# Side chain by side chain: a minibinder for a ChsH2 OB-fold protein

The target was a ChsH2 C-terminal OB-fold domain-containing protein from Bacillales.

Target sequence: MAMVQVYECTQCEKKFAQQKWICPKCKNTEFHIKEVSGEGKVFSFTTIHVSSQEFSHLTPYSVALVDLQDGVRLTGRIMEKVEINDKVKCISNEDNTFVFEKISGIAGN

Starting binder: SEERRFSMNEFLEYLAEHLEKFKGKSPKEIREIIEKLFEEFVEQNGLEGVSEEERDERIDEGEEVIIFILKVFFKNS

Every structure and binding effect described here was computed, and none was measured.

## Helices 1 and 3 against the target's strands

The first variant combined p.Leu12Ala, p.Glu53Gln and p.Ile69Ser, and its parent, the starting design, was predicted to be the better binder. Binder Leu12 had rested on target Thr46, and Ile69 on target Ile48 and Val63, while Glu53 only grazed target Lys25. The variant could not be placed reliably, perhaps because both helices lost nonpolar bulk.

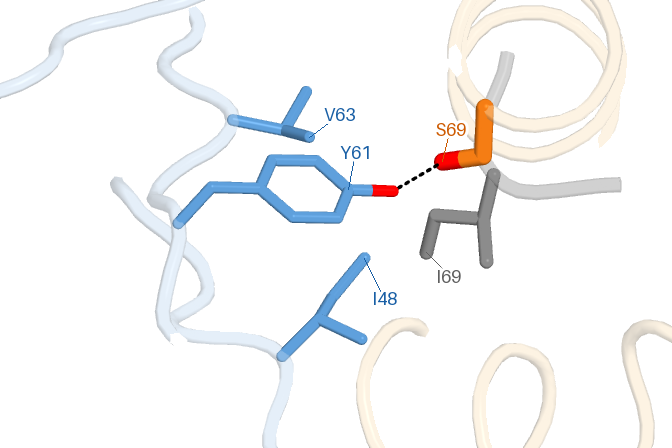
Binder p.Ile69Ser near target Ile48, Tyr61 and Val63, with the old side chain gray, the new one orange and target residues blue. In every panel, a dashed line is a polar contact in that particular model; some don't hold up in repeat predictions, and the text doesn't count them.

The predicted effect of p.Glu61Asp on binding was positive, and this variant became the parent. Both acids lay against target Leu65 and formed a salt bridge with target Arg73. A shorter side chain may give up less flexibility to form that pair, but the contacts themselves did not explain the gain.

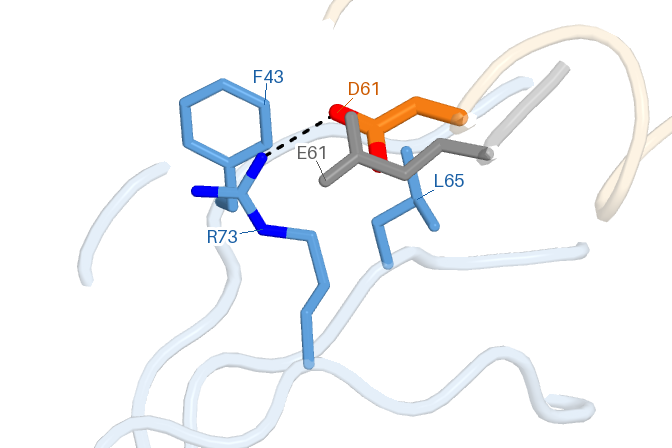
Binder p.Glu61Asp with target Phe43, Leu65 and Arg73.

The substitution p.Phe73Glu was expected to lower affinity. Near the end of helix 3, the binder's ring had nestled among target Ile48, Val50, Phe55 and Thr59, whereas glutamate reached only Phe55. New contacts from binder Asn9, Leu12 and Ile69 apparently could not offset trading that packing for an unpartnered charge.

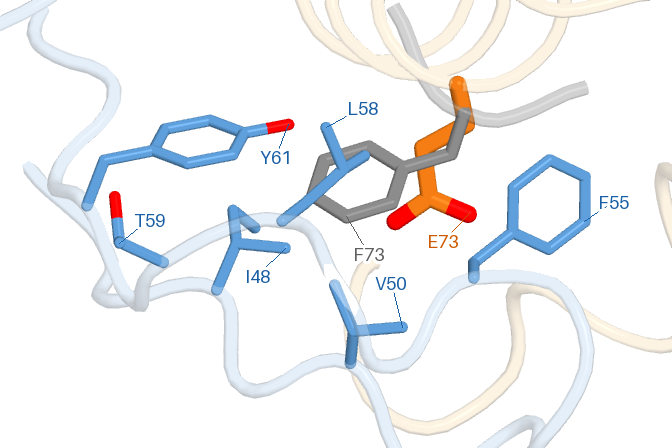
Binder p.Phe73Glu with target Ile48, Val50, Phe55 and Thr59.

Together, p.Asp61Glu, p.Glu64Lys and p.Val72Ile probably left the binder holding less tightly, according to the predictions. Binder Glu61 kept the bridge to target Arg73 and Ile72 still met target Tyr61, but Lys64 only brushed target Thr75, where glutamate had sat snugly. That loosening or the reversal at binder position 61 could have contributed.

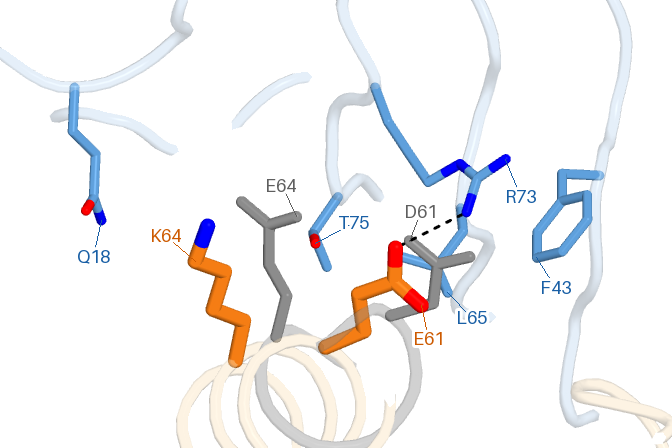
Binder p.Asp61Glu and p.Glu64Lys with target Leu65, Arg73 and Thr75.

Modelled binding by the p.Val72Leu variant trailed that of the parent. Leucine leaned on target Tyr61 as valine had, and binder Leu12 and Ile69 even gained contacts, so the interface offered no clear explanation.

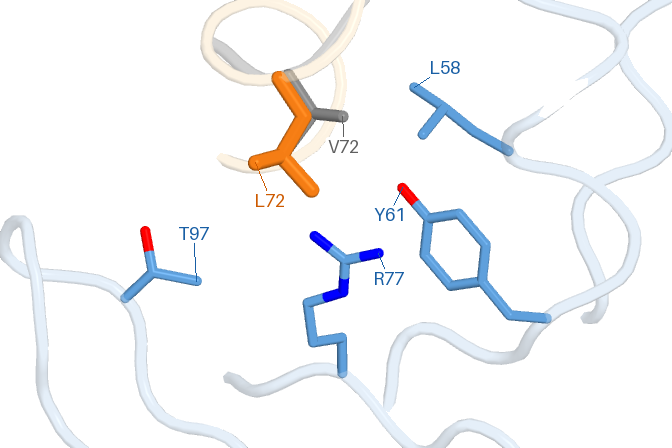
Binder p.Val72Leu with target Leu58, Tyr61 and Arg77.

## Around target Thr46 and the Ser51 loop

With p.Glu13Asp, p.Ala16Val and p.Phe73Glu, predicted binding came out stronger than for the parent, and all three were carried forward. On helix 1, Asp13 turned a glancing contact with target Thr46 into a hydrogen bond. Binder Val16 settled against target Thr46 and Ile48, where alanine had scarcely reached the latter.

Binder Glu73 now lay against target Ser51 and Ser52, hydrogen bonding to the Ser52 backbone and to target Tyr61, which binder Val72 no longer touched. Since p.Phe73Glu alone had been unfavorable, the helix 1 changes may have helped the carboxylate find polar partners.

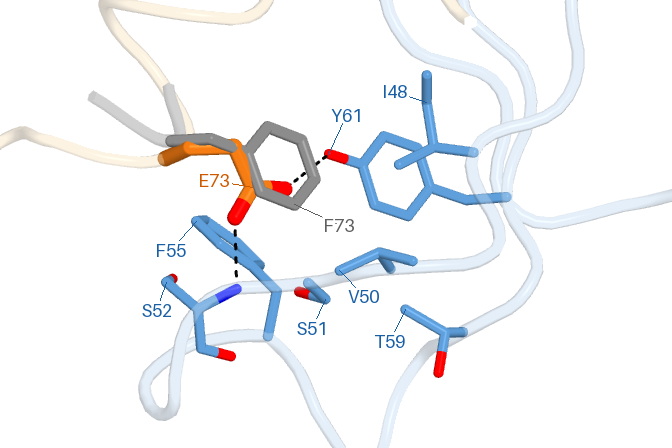
Binder p.Phe73Glu with target Ser51, Ser52 and Tyr61.

Against a variant carrying p.Leu12Phe, p.Phe68Trp, p.Ile69Met and p.Glu73Gln, the parent was predicted to be the far better binder. Binder Phe12 extended to target Val63 and Leu65, but Trp68 found no new partners and Met69 lost target Val63. Binder Gln73 dropped the glutamate's hydrogen bonds, and Asn9 its backbone bond to target Ser44. Added bulk may have displaced these polar contacts, though no single substitution could be blamed.

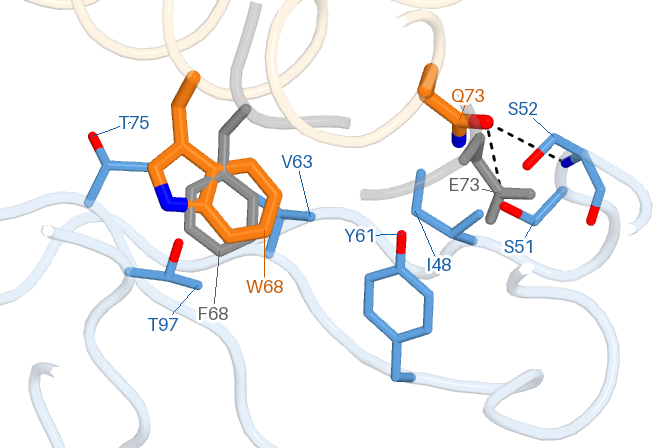
Binder p.Phe68Trp and p.Glu73Gln with target Ser51, Tyr61, Val63 and Thr75.

The computed effect of p.Asn9Tyr on binding was strongly negative. On helix 1, the asparagine had hydrogen bonded to target Ser44 and the backbone of target Phe45. Tyrosine lay against target Phe43, Ser44 and Ile84 without those bonds, and binder Met8 lost touch with Ser44. This strand seems to suit a compact amide that can both donate and accept hydrogen bonds.

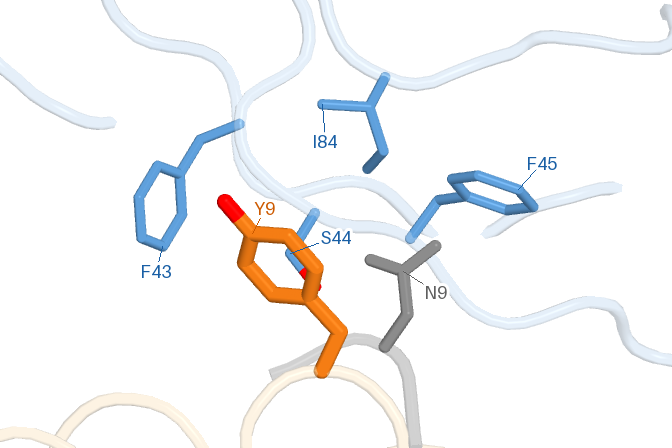
Binder p.Asn9Tyr with target Phe43, Ser44, Phe45 and Ile84.

The combination of p.Leu12Gln, p.Asp13Gly, p.Glu64Arg and p.Lys71Pro was expected to lower affinity sharply. In the parent, Leu12 had covered target Ser44 through Thr46, Asp13 had bonded to target Thr46, Glu64 had met target Thr75, and Lys71 had reached target Asp95. No dependable arrangement of the complex emerged. Glycine and proline both tend to destabilize helices, so the fold itself may have suffered.

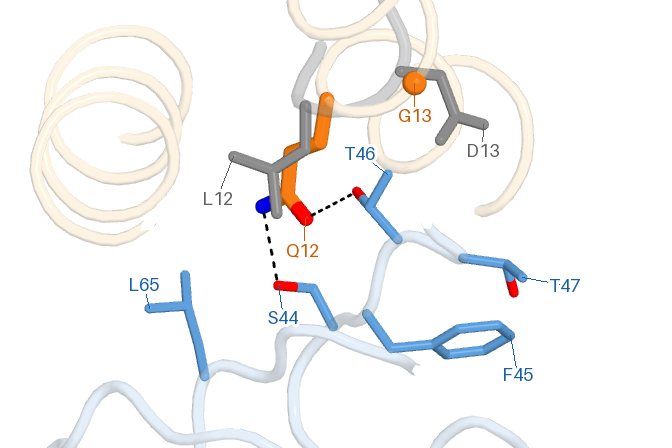
Binder p.Leu12Gln and p.Asp13Gly with target Ser44, Phe45 and Thr46.

## Along helix 3

By prediction, p.Lys71Glu probably left the binder holding about as tightly, and it was not kept. The lysine's hydrogen bond to the backbone of target Asp95 disappeared, as did binder Glu73's packing against target Ser52. Neither seems to have mattered much.

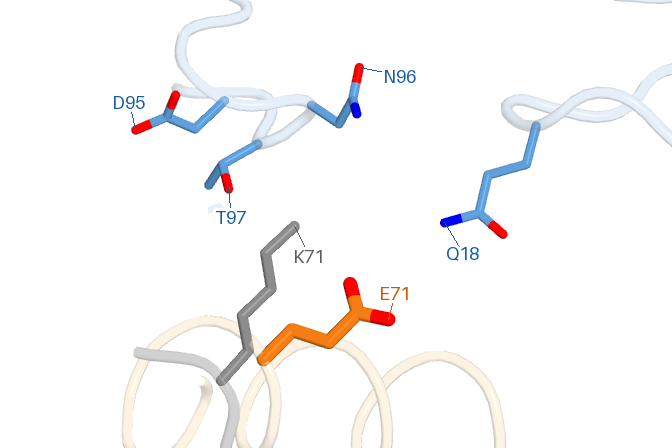
Binder p.Lys71Glu with target Asp95, Asn96 and Thr97.

Computed binding by the variant with p.Val65Leu, p.Ile69Trp and p.Lys71Thr fell short of the parent's. Binder residue 65 shifted from target Leu65 to Val63, while binder Trp69 kept target Ile48 but lost Val63. Binder Thr71 made no lasting contact, and Val72 left target Phe55. Because losing the lysine had been tolerated, the enlarged nonpolar side chains were the likelier cause.

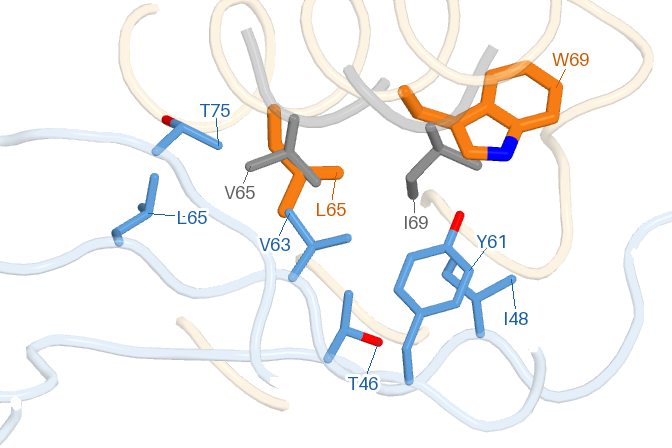
Binder p.Val65Leu and p.Ile69Trp with target Ile48, Val63 and Leu65.

With p.Glu73Arg, predicted binding came out far weaker than for the parent. The binder could no longer be positioned with any certainty. Glutamate had hydrogen bonded to target Tyr61 and the Ser52 backbone, and arginine, a long, positively charged donor, presumably could not replace that acceptor.

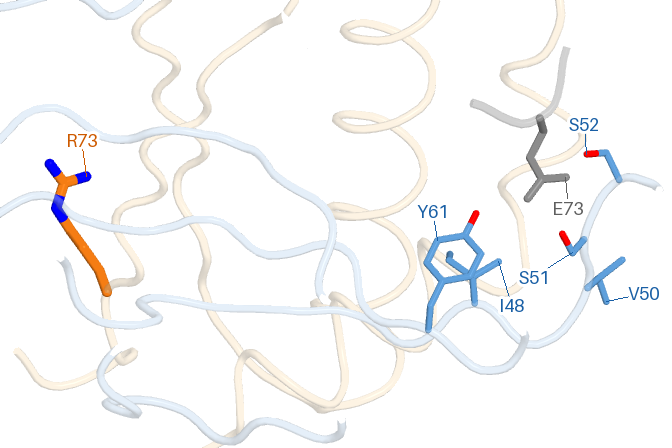
The p.Glu73Arg variant laid onto the parent's pose, with target Ser51, Ser52 and Tyr61.

## The Phe55 edge and the surrounding scaffold

Once p.Glu2Pro, p.Ile34Thr, p.Gln44Leu and p.Val72Leu went in, the parent was predicted to be outperformed, and this variant replaced it. Of these, only Leu72 consistently touched the target, spanning its Phe55 and Tyr61 where valine had met just Phe55. Binder Glu73 lost its packing against target Ser52.

Leucine had been unfavorable beside binder Phe73, so its longer reach may pay off only in the rearranged interface. The other substitutions could also have acted through the binder's fold.

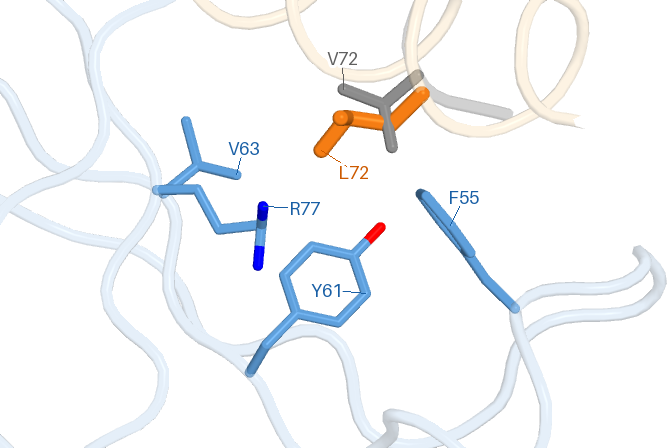
Binder p.Val72Leu with target Phe55, Tyr61 and Val63.

The set p.Phe6Leu, p.Lys36Ile and p.Phe41His had a neutral predicted effect on binding, and the parent stayed. These binder positions, in the opening loop and helix 2, had no persistent target partners before or after.

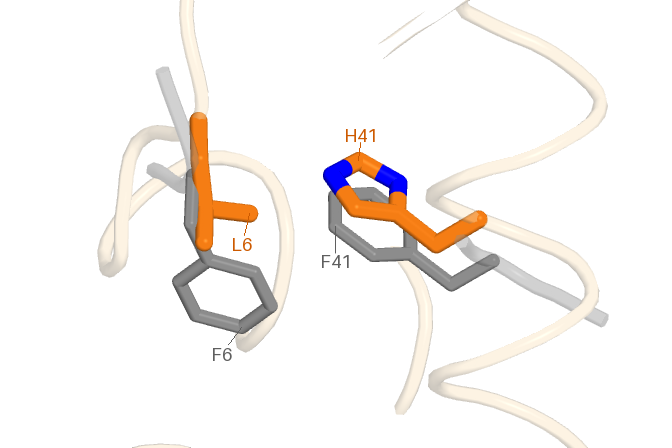
Binder p.Phe6Leu and p.Phe41His, with no target residue close enough to draw.

Alone, p.Phe41His was expected to leave affinity essentially intact and was not adopted. Neither ring engaged the target from helix 2, which plausibly explains why a more polar one was tolerated.

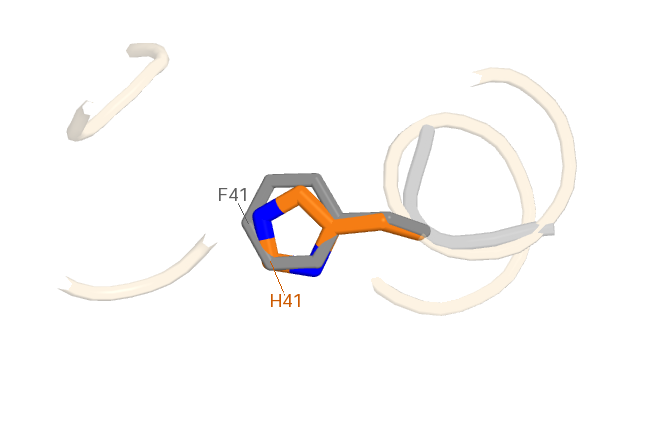
Binder p.Phe41His, with no target residue in drawing range.

The predictions indicated that p.Asp13Ile, p.Glu73Tyr and p.Phe74His probably left the binder holding far less tightly. Binder Ile13 could not keep the hydrogen bond to target Thr46. Binder Tyr73 merely skimmed target Phe55, where glutamate had bonded to target Ser51 and Tyr61, and position 74 stayed out of contact. Binder Val16 and Leu72 also lost some packing. Removing polar anchors from both helices was the likely cost.

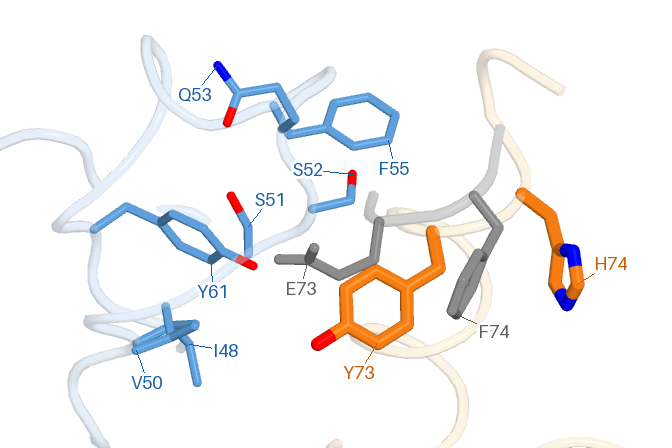
Binder p.Glu73Tyr and p.Phe74His with target Ser51, Phe55 and Tyr61.

Modelled binding by the p.Phe6Leu variant resembled that of the parent, which was retained. Neither side chain held onto the target, and a new salt bridge from binder Glu57 to target Arg73 brought no evident benefit.

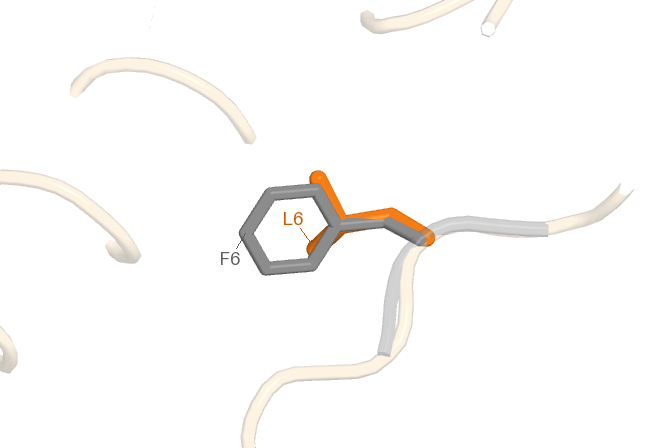
Binder p.Phe6Leu, with no target residue near enough to show.

With p.Glu20Tyr, computed binding came out about equal to the parent's, and the substitution was not kept. This helix 1 position made no regular target contact as either acid or aromatic.

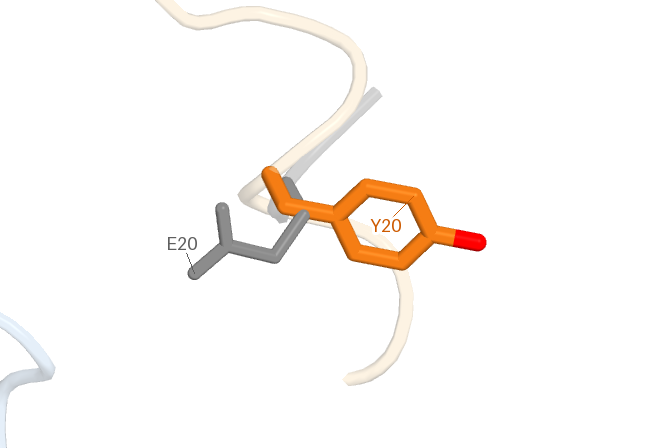
Binder p.Glu20Tyr, with no target residue close enough to appear.

## What the target wants at its interface

The best design carried p.Glu2Pro, p.Glu13Asp, p.Ala16Val, p.Ile34Thr, p.Gln44Leu, p.Glu61Asp, p.Val72Leu and p.Phe73Glu. It was predicted to bind far better than the start, with a confidently modelled interface.

Final binder: SPERRFSMNEFLDYLVEHLEKFKGKSPKEIREITEKLFEEFVELNGLEGVSEEERDERIDDGEEVIIFILKLEFKNS

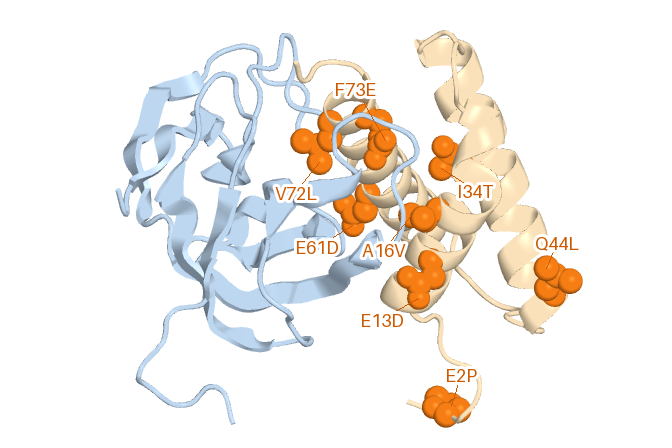
The final complex, with the target pale blue, the binder pale orange and side chains that differ from the start as orange spheres.

The predictions favor a nonpolar core of binder Met8, Leu12, Val16, Val65, Phe68 and Ile69 across the target's strands, with binder Leu72 beside target Phe55 and Tyr61. Around it, they favor well-placed polar groups: Asn9 for target Ser44 and Phe45, Asp13 for target Thr46, the short acid Asp61 for target Arg73, Glu64 for target Thr75, and Glu73 for target Ser51 and Tyr61.

Context matters, since binder Glu73 and Leu72 were each unfavorable when first tried alone and appeared in improved designs only alongside Asp13 and Val16. Binder positions 6, 20, 41 and 71 look tolerant. The predictions argue most directly against tyrosine at binder position 9 and arginine at 73. With less certainty, because those substitutions came in groups, they also discourage shrinking or enlarging binder Leu12 and Ile69, and putting glycine or proline into the contact helices.